# Fitting a helical minibinder to the loops of an SRPBCC protein

A site made mostly of loops poses an awkward chemical problem. Its exposed backbone groups and charged side chains are already well served by water, so a binder must replace the hydrogen bonds it displaces while finding enough nonpolar surface to cover. The target here, a bacterial SRPBCC domain-containing protein, offered such a site, with glycines and prolines scattered among histidines, acids and arginines.

The target sequence: MIDKSVLLQVPPERAFELFTRRISAWWPPDRRHTGDPASTLTLEPTGRFWERGGDGHEVELGRVVAWTPPERLVLDFYPGTGPMQPTRVVVTFQPEAGGTRVRVVHTPGACDPALWEGRVALFRGGWDKVLAGISAFSSLA

The starting design, a 66-residue minibinder: MSRKRYERLRRRARRALEDYGPEGLEYYLHEILKDEDYLEVMAEVLREELGEEGARPYLEAFEENR

Every structure and outcome below reflects a prediction model's view of the interface, and none was measured in a laboratory. Each mutant was made from the best design so far, called the reference, and compared with it.

At the start, the binder's first helix made most of the contacts. Its Arg8 and Arg12 formed salt bridges with target Asp55, while its Asp19 and Tyr20 met the target loop running from Pro79 to Gly82. The second helix rested against target His57, Pro83 and Met84.

## The second helix and its surroundings

Y27F was predicted to leave the strength of the complex about unchanged. In the binder's second helix, Tyr27 had lain against target Met84, whereas Phe27 touched target Pro83, and binder Tyr28 picked up target Val59. Removing the hydroxyl apparently exchanged one modest packing arrangement for another, and the mutation was not kept.

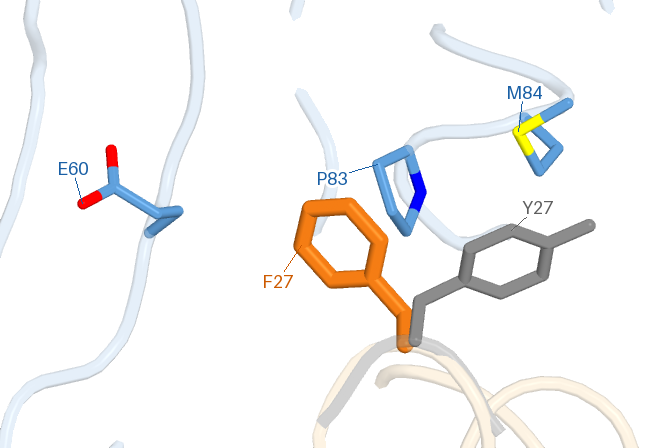
Y27F is shown near target Glu60, Pro83 and Met84, with the old side chain in gray, the new one in orange and target residues in blue. The close-ups each come from a single predicted structure, whose polar contacts are dashed; only those that persist from model to model count as bonds in the text.

L33Y was likely, by the prediction, to be detrimental to binding. Binder Leu33, also in the second helix, had no steady contact with the target, and the mutant could not be placed reliably, so contacts did not explain the loss. A larger, more polar ring may have disturbed the binder's own packing.

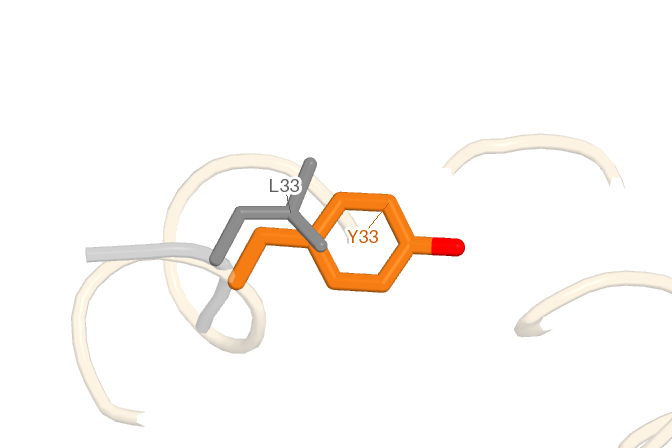
L33Y is shown with no target residue close enough to be drawn.

The mutant combining E18R, Y20H and E31D, set against the reference, was a weaker predicted binder. The original residues had touched target Leu122, Gly82 and His57, respectively. A charge reversal, a smaller ring and a shorter acid arrived together, and the resulting pose was uncertain, so none could be singled out. The starting design remained the reference.

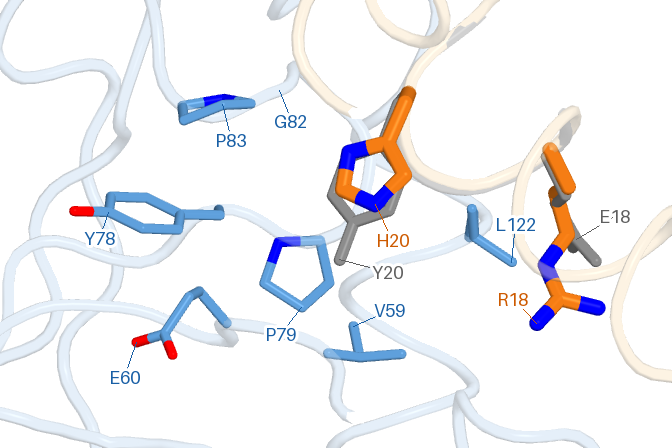
Y20H and E18R are laid onto the earlier design's pose, near target Tyr78, Pro79, Gly82 and Leu122.

## Around target Asp55 and His57

Checked in silico, R8I looked like an upgrade. In the first helix, binder Arg8 gave up its salt bridge with target Asp55, and Ile8 settled against target Asp36. Binder Arg5 took over the bridge, although binder Asp35 also came close to the like charge of Asp55. The binder plausibly gained packing at little cost because another arginine could supply the ion pair. This mutant became the reference.

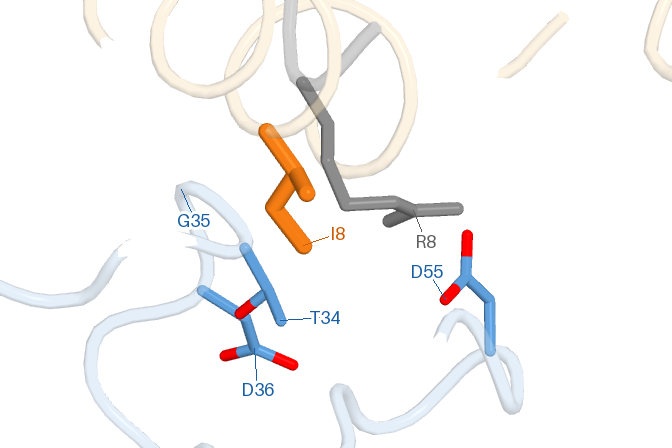
R8I is shown with target Thr34, Gly35, Asp36 and Asp55.

With Y38F installed, the design was expected to be an equivalent binder. Tyr38, in the binder's third helix, had only grazed target His57. Phe38 made fuller contact with it, and binder Tyr27 reached target Pro83, but the extra contacts brought no clear benefit and the mutation was set aside.

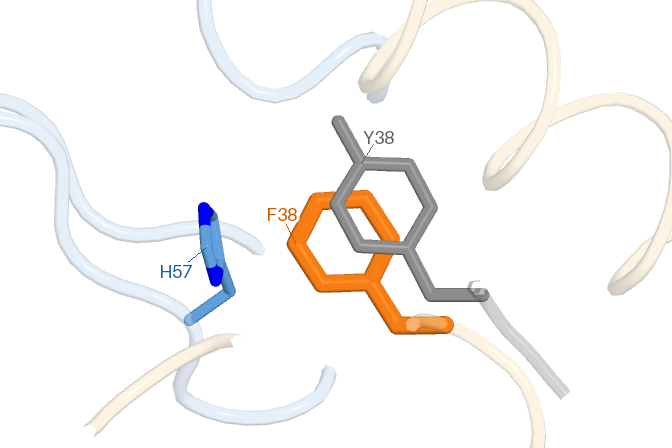
Y38F is shown beside target His57.

After R12Q, the binder was predicted to hold the target far more loosely. Binder Arg12 had hydrogen-bonded to the backbone of target Thr34, lain against Thr34 and His57, and paired with Asp55. The glutamine mutant had no dependable pose. In this background, a shorter, neutral side chain apparently could not make up for those interactions.

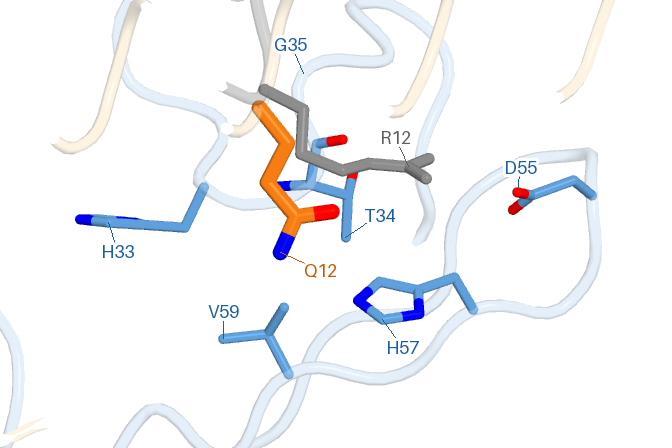
R12Q is shown among target His33, Thr34, Asp55 and His57.

Together, R12Y and D19E were expected to weaken the complex greatly. Besides removing the same arginine, this mutant lengthened binder Asp19, which had hydrogen-bonded to target His33 and, backbone to backbone, to target Gly80. Its placement was uncertain, and the damage could not be divided between the mutations. The reference still carried only R8I.

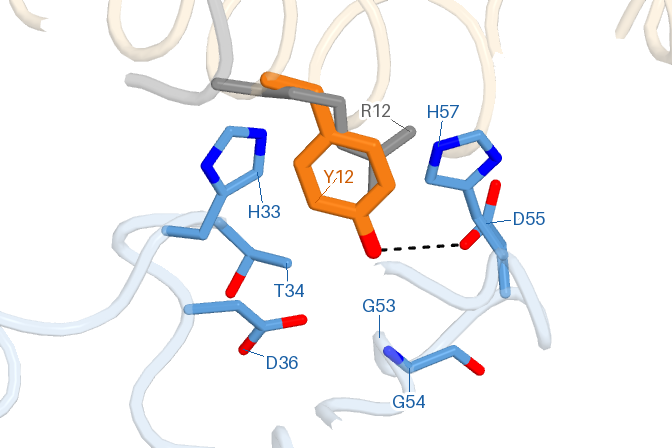
R12Y is shown with target Thr34, Asp36, Asp55 and His57.

## Along the first helix and the target's Pro79 loop

The pair D19W and Y27S was predicted to benefit binding. Binder Trp19 lost the aspartate's hydrogen bonds but spread across target His33, Pro79, Gly80 and Phe123, while its backbone bonded to target Arg119. Binder Arg15 and Tyr20 ceased to pack against target Arg31 and Gly82, respectively.

Burial of the broad indole ring was an appealing explanation, since binder position 27 had no steady target contact before or after. Neither mutation was tested alone, however, and both entered the new reference.

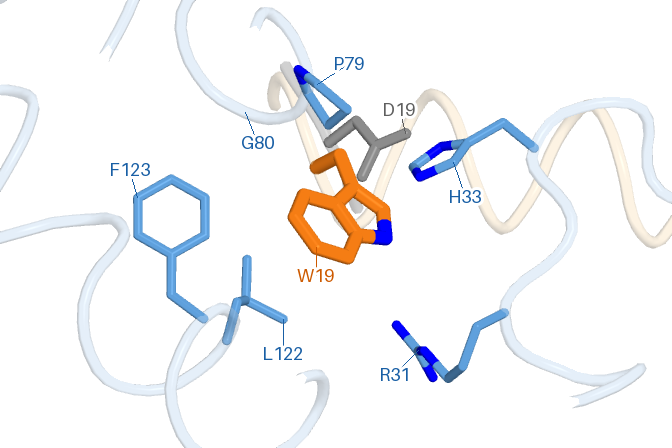
D19W is shown with target His33, Pro79, Gly80 and Phe123.

The I8M, W19E and Y20F mutant, set against that reference, was a weaker binder in the prediction. Binder Met8 touched target Gly35 and Asp55 in place of Asp36. Binder Glu19 hydrogen-bonded to target His33 and Gly80 but lacked the tryptophan's wide coverage. Binder Phe20 still lay along the loop, yet lost the hydrogen bond that Tyr20 had made to the backbone of target Tyr78, as expected for a ring without a hydroxyl. Any of these changes could have contributed.

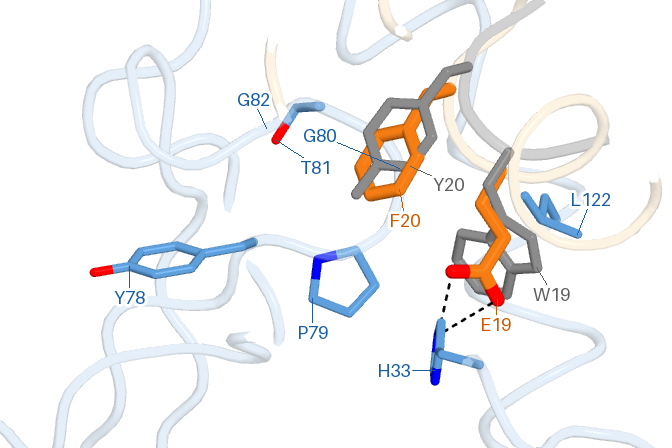
W19E and Y20F are shown with target His33 and the loop from Tyr78 to Gly82.

In silico, the combination of R5W, R11K and E18D looked like a large downgrade. Binder Trp5 rested against target Asp55 but could not form a salt bridge. Binder Lys11 lost the arginine's hydrogen bond to the backbone of target Gly35, and the shorter Asp18 left target Leu122 and merely brushed Arg119. Binder Trp19 and Tyr20 also lost contacts, suggesting that the disturbance had spread along the helix.

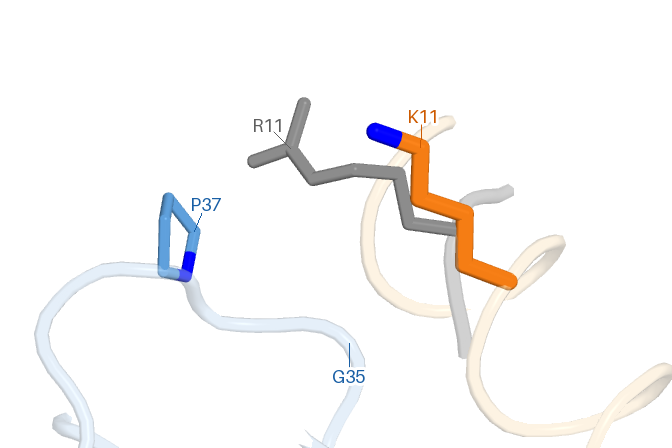
R11K is shown beside target Gly35 and Pro37.

With R15Y and E18S installed, the design was predicted to be a far inferior binder. Binder Arg15 had touched target Asp30 and bonded to its backbone, whereas Tyr15 covered target Asp30 through His33 and bonded to the backbone of Arg31. However, binder Ser18 scarcely reached target Leu122, and binder Arg5 and Ile8 lost their contacts with target Asp55 and Asp36. A residue that gains contacts locally may still cost the helix its fit elsewhere.

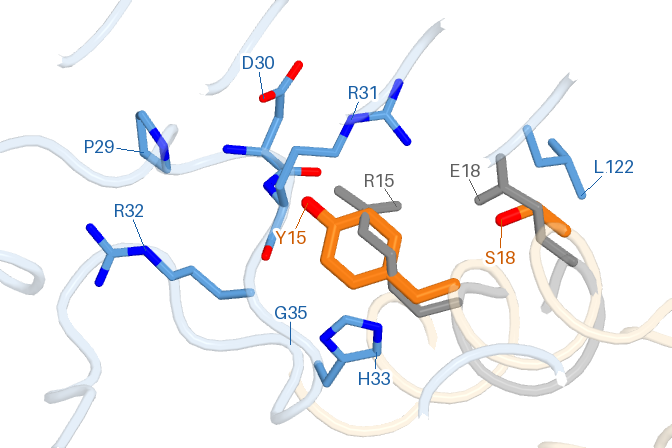
R15Y and E18S are shown with target Asp30, Arg31, Arg32, His33 and Leu122.

After R12Q, now tried in the background containing Trp19 and Ser27, the modelled hold on the target was again far looser. Arginine's links to target Thr34, Asp55 and His57 gave way to an unresolved pose. The tryptophan's packing farther along the helix evidently did not compensate.

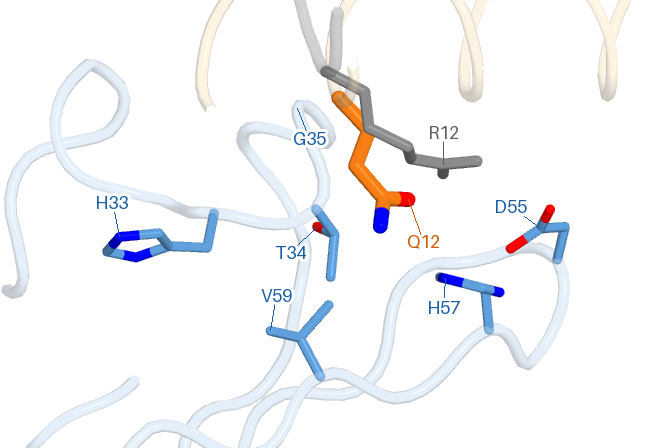
R12Q is shown near target Thr34, Gly35, Asp55 and His57.

W19Q with Y20L was expected to weaken the complex severely. Binder Gln19 kept contact with target Pro79 and Gly80 and bonded to the latter's backbone, but no longer covered His33 or Phe123. Binder Leu20 only skimmed target Gly82 and Arg119, giving up the tyrosine's packing and hydrogen bonds. Removing both aromatic rings probably left this end of the helix poorly seated.

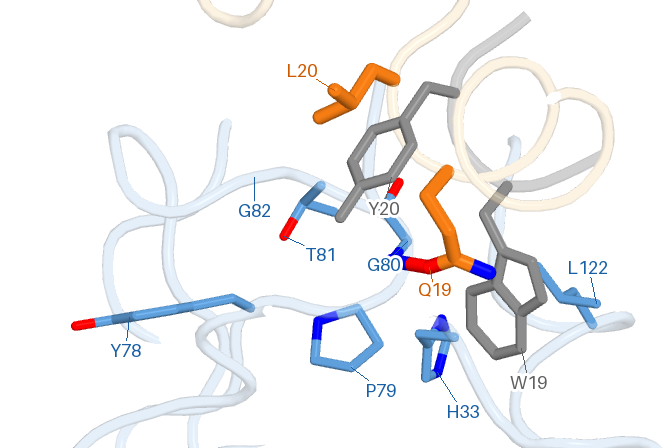
W19Q and Y20L are shown with target His33, Tyr78, Pro79, Gly80 and Gly82.

The set I8G, E18I and Y28N was computed to be highly detrimental to binding. Binder Ile8 and Glu18 had touched target Asp36 and Leu122, while binder Tyr28 had lightly met target Gly82 and Pro83. No trustworthy pose emerged to explain the result, though glycine both removes a packing side chain and tends to destabilize a helix. The reference kept R8I, D19W and Y27S.

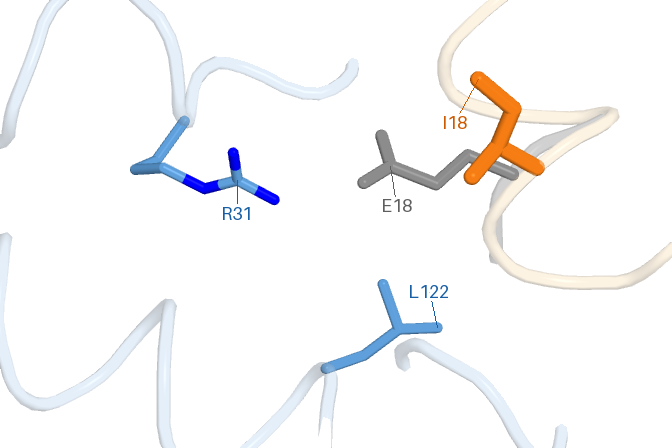
E18I is laid onto the earlier design's pose, beside target Arg31 and Leu122.

## Between target Thr34 and His57

The R12T mutant, set against the reference, was a stronger predicted binder. Of the arginine's contacts, binder Thr12 retained only the packing against target Thr34, and binder Arg15 lost its bond to target Asp30. In exchange, binder Arg5 and Ile8 packed against target Asp55, and binder Leu9 met target His57. The compact threonine may have let its neighbors close in, although glutamine's result showed that simply removing arginine was not enough. R12T was carried forward.

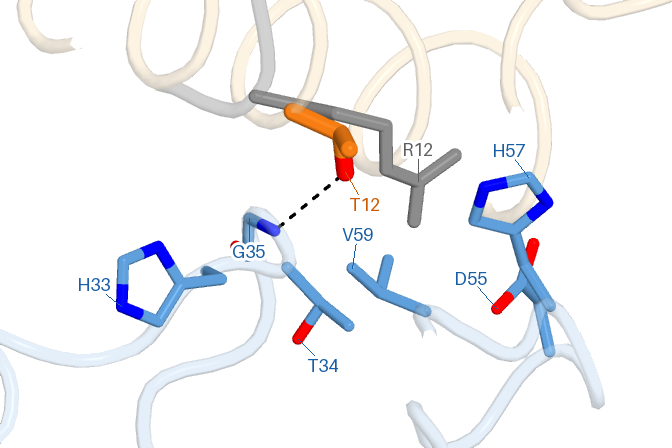
R12T is shown among target His33, Thr34, Asp55 and His57.

Checked computationally, T12Q, W19D and Y38L together looked like an upgrade. Binder Gln12 kept the contact with target Thr34 and added a hydrogen bond to His57, which binder Leu38, unlike Tyr38, no longer touched steadily. Binder Asp19 retained only a backbone bond to target Arg119. Binder Arg15 moved from target Asp30 to Arg31, bonding to its backbone despite their like charges, while binder Arg5 and Ile8 lost their packing against target Asp55.

Both earlier Gln12 mutants had contained Tyr38, so leucine may have freed target His57 for the glutamine. That remained an inference, because Y38L was never isolated. All three mutations passed into the reference.

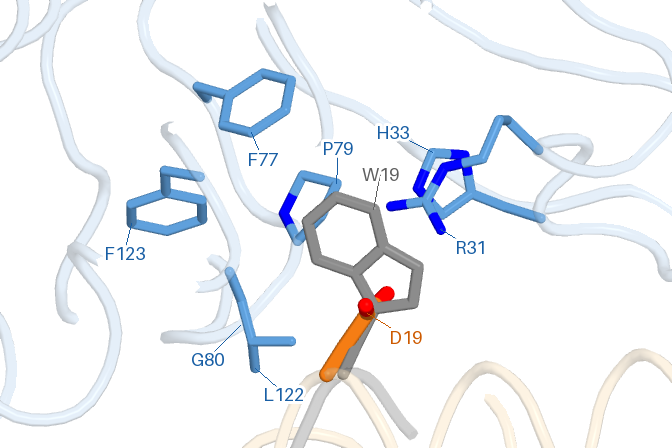
W19D is shown with target Arg31, His33, Pro79, Gly80 and Phe123.

With Q12N installed, the design was expected to be a much poorer binder. Binder Asn12 still touched target Thr34 and bonded to His57, and it added a bond to the Thr34 backbone. Binder Asp35 also engaged target His57, while binder Arg15 lost its bond to the backbone of target Arg31. The shorter amide may have pulled the helix out of position, but the contacts did not readily explain so large a loss. Gln12 stayed.

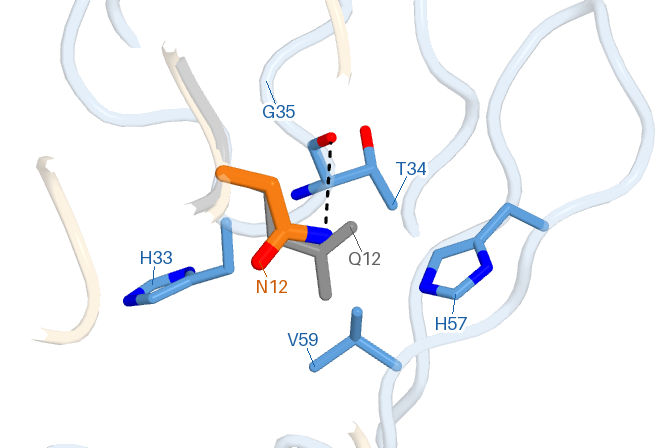
Q12N is shown with target His33, Thr34, Gly35, His57 and Val59.

## The interface as a whole

The best design overall was the one produced by T12Q, W19D and Y38L. It differed from the start by R8I, R12Q, Y27S and Y38L, position 19 having returned to aspartate. It was predicted to bind far better than the starting design, and its interface was modelled with confidence.

Its sequence: MSRKRYEILRRQARRALEDYGPEGLESYLHEILKDEDLLEVMAEVLREELGEEGARPYLEAFEENR

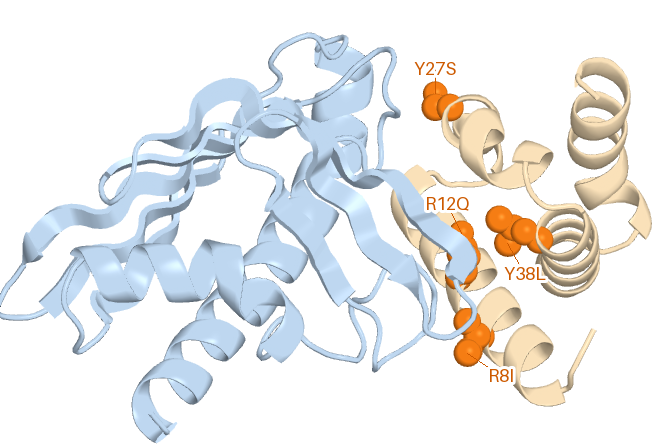
The final complex is shown with the target in pale blue, the binder in pale orange and the side chains that differ from the start as orange spheres.

The predictions favored an interface carried by the binder's first helix, with many of its hydrogen bonds directed at the target's backbone. Near the helix's beginning, they favored an arginine at position 5 to pair with target Asp55, a nonpolar isoleucine at 8 against target Gly35 and Asp36, and a leucine at 9 against target His57. Binder Arg11 and Arg15 bonded to the backbones of target Gly35 and Arg31. Farther along, binder Glu18 reached target Arg31 and Leu122, and binder Tyr20 gave the Pro79 loop both a ring and a hydroxyl. Every mutant that replaced binder Arg5, Arg11, Arg15, Glu18 or Tyr20 fared worse, though always in company with other mutations. From the second helix, His30, Glu31 and Lys34 added support at target Pro83 and the strand from Glu58 to Glu60.

At binder positions 12 and 19, the preference depended on context. Threonine improved on arginine at 12, while glutamine was favored only with Asp19, Ser27 and Leu38 all present. Position 19 accommodated either a broadly packing tryptophan or an aspartate bound through its backbone. The predictions argued against asparagine at 12, tyrosine at 33, and combinations that shortened Glu18 or stripped Tyr20 of its hydroxyl or ring. Above all, they favored side chains that suited the seating of the whole helix, even when those side chains made fewer contacts themselves.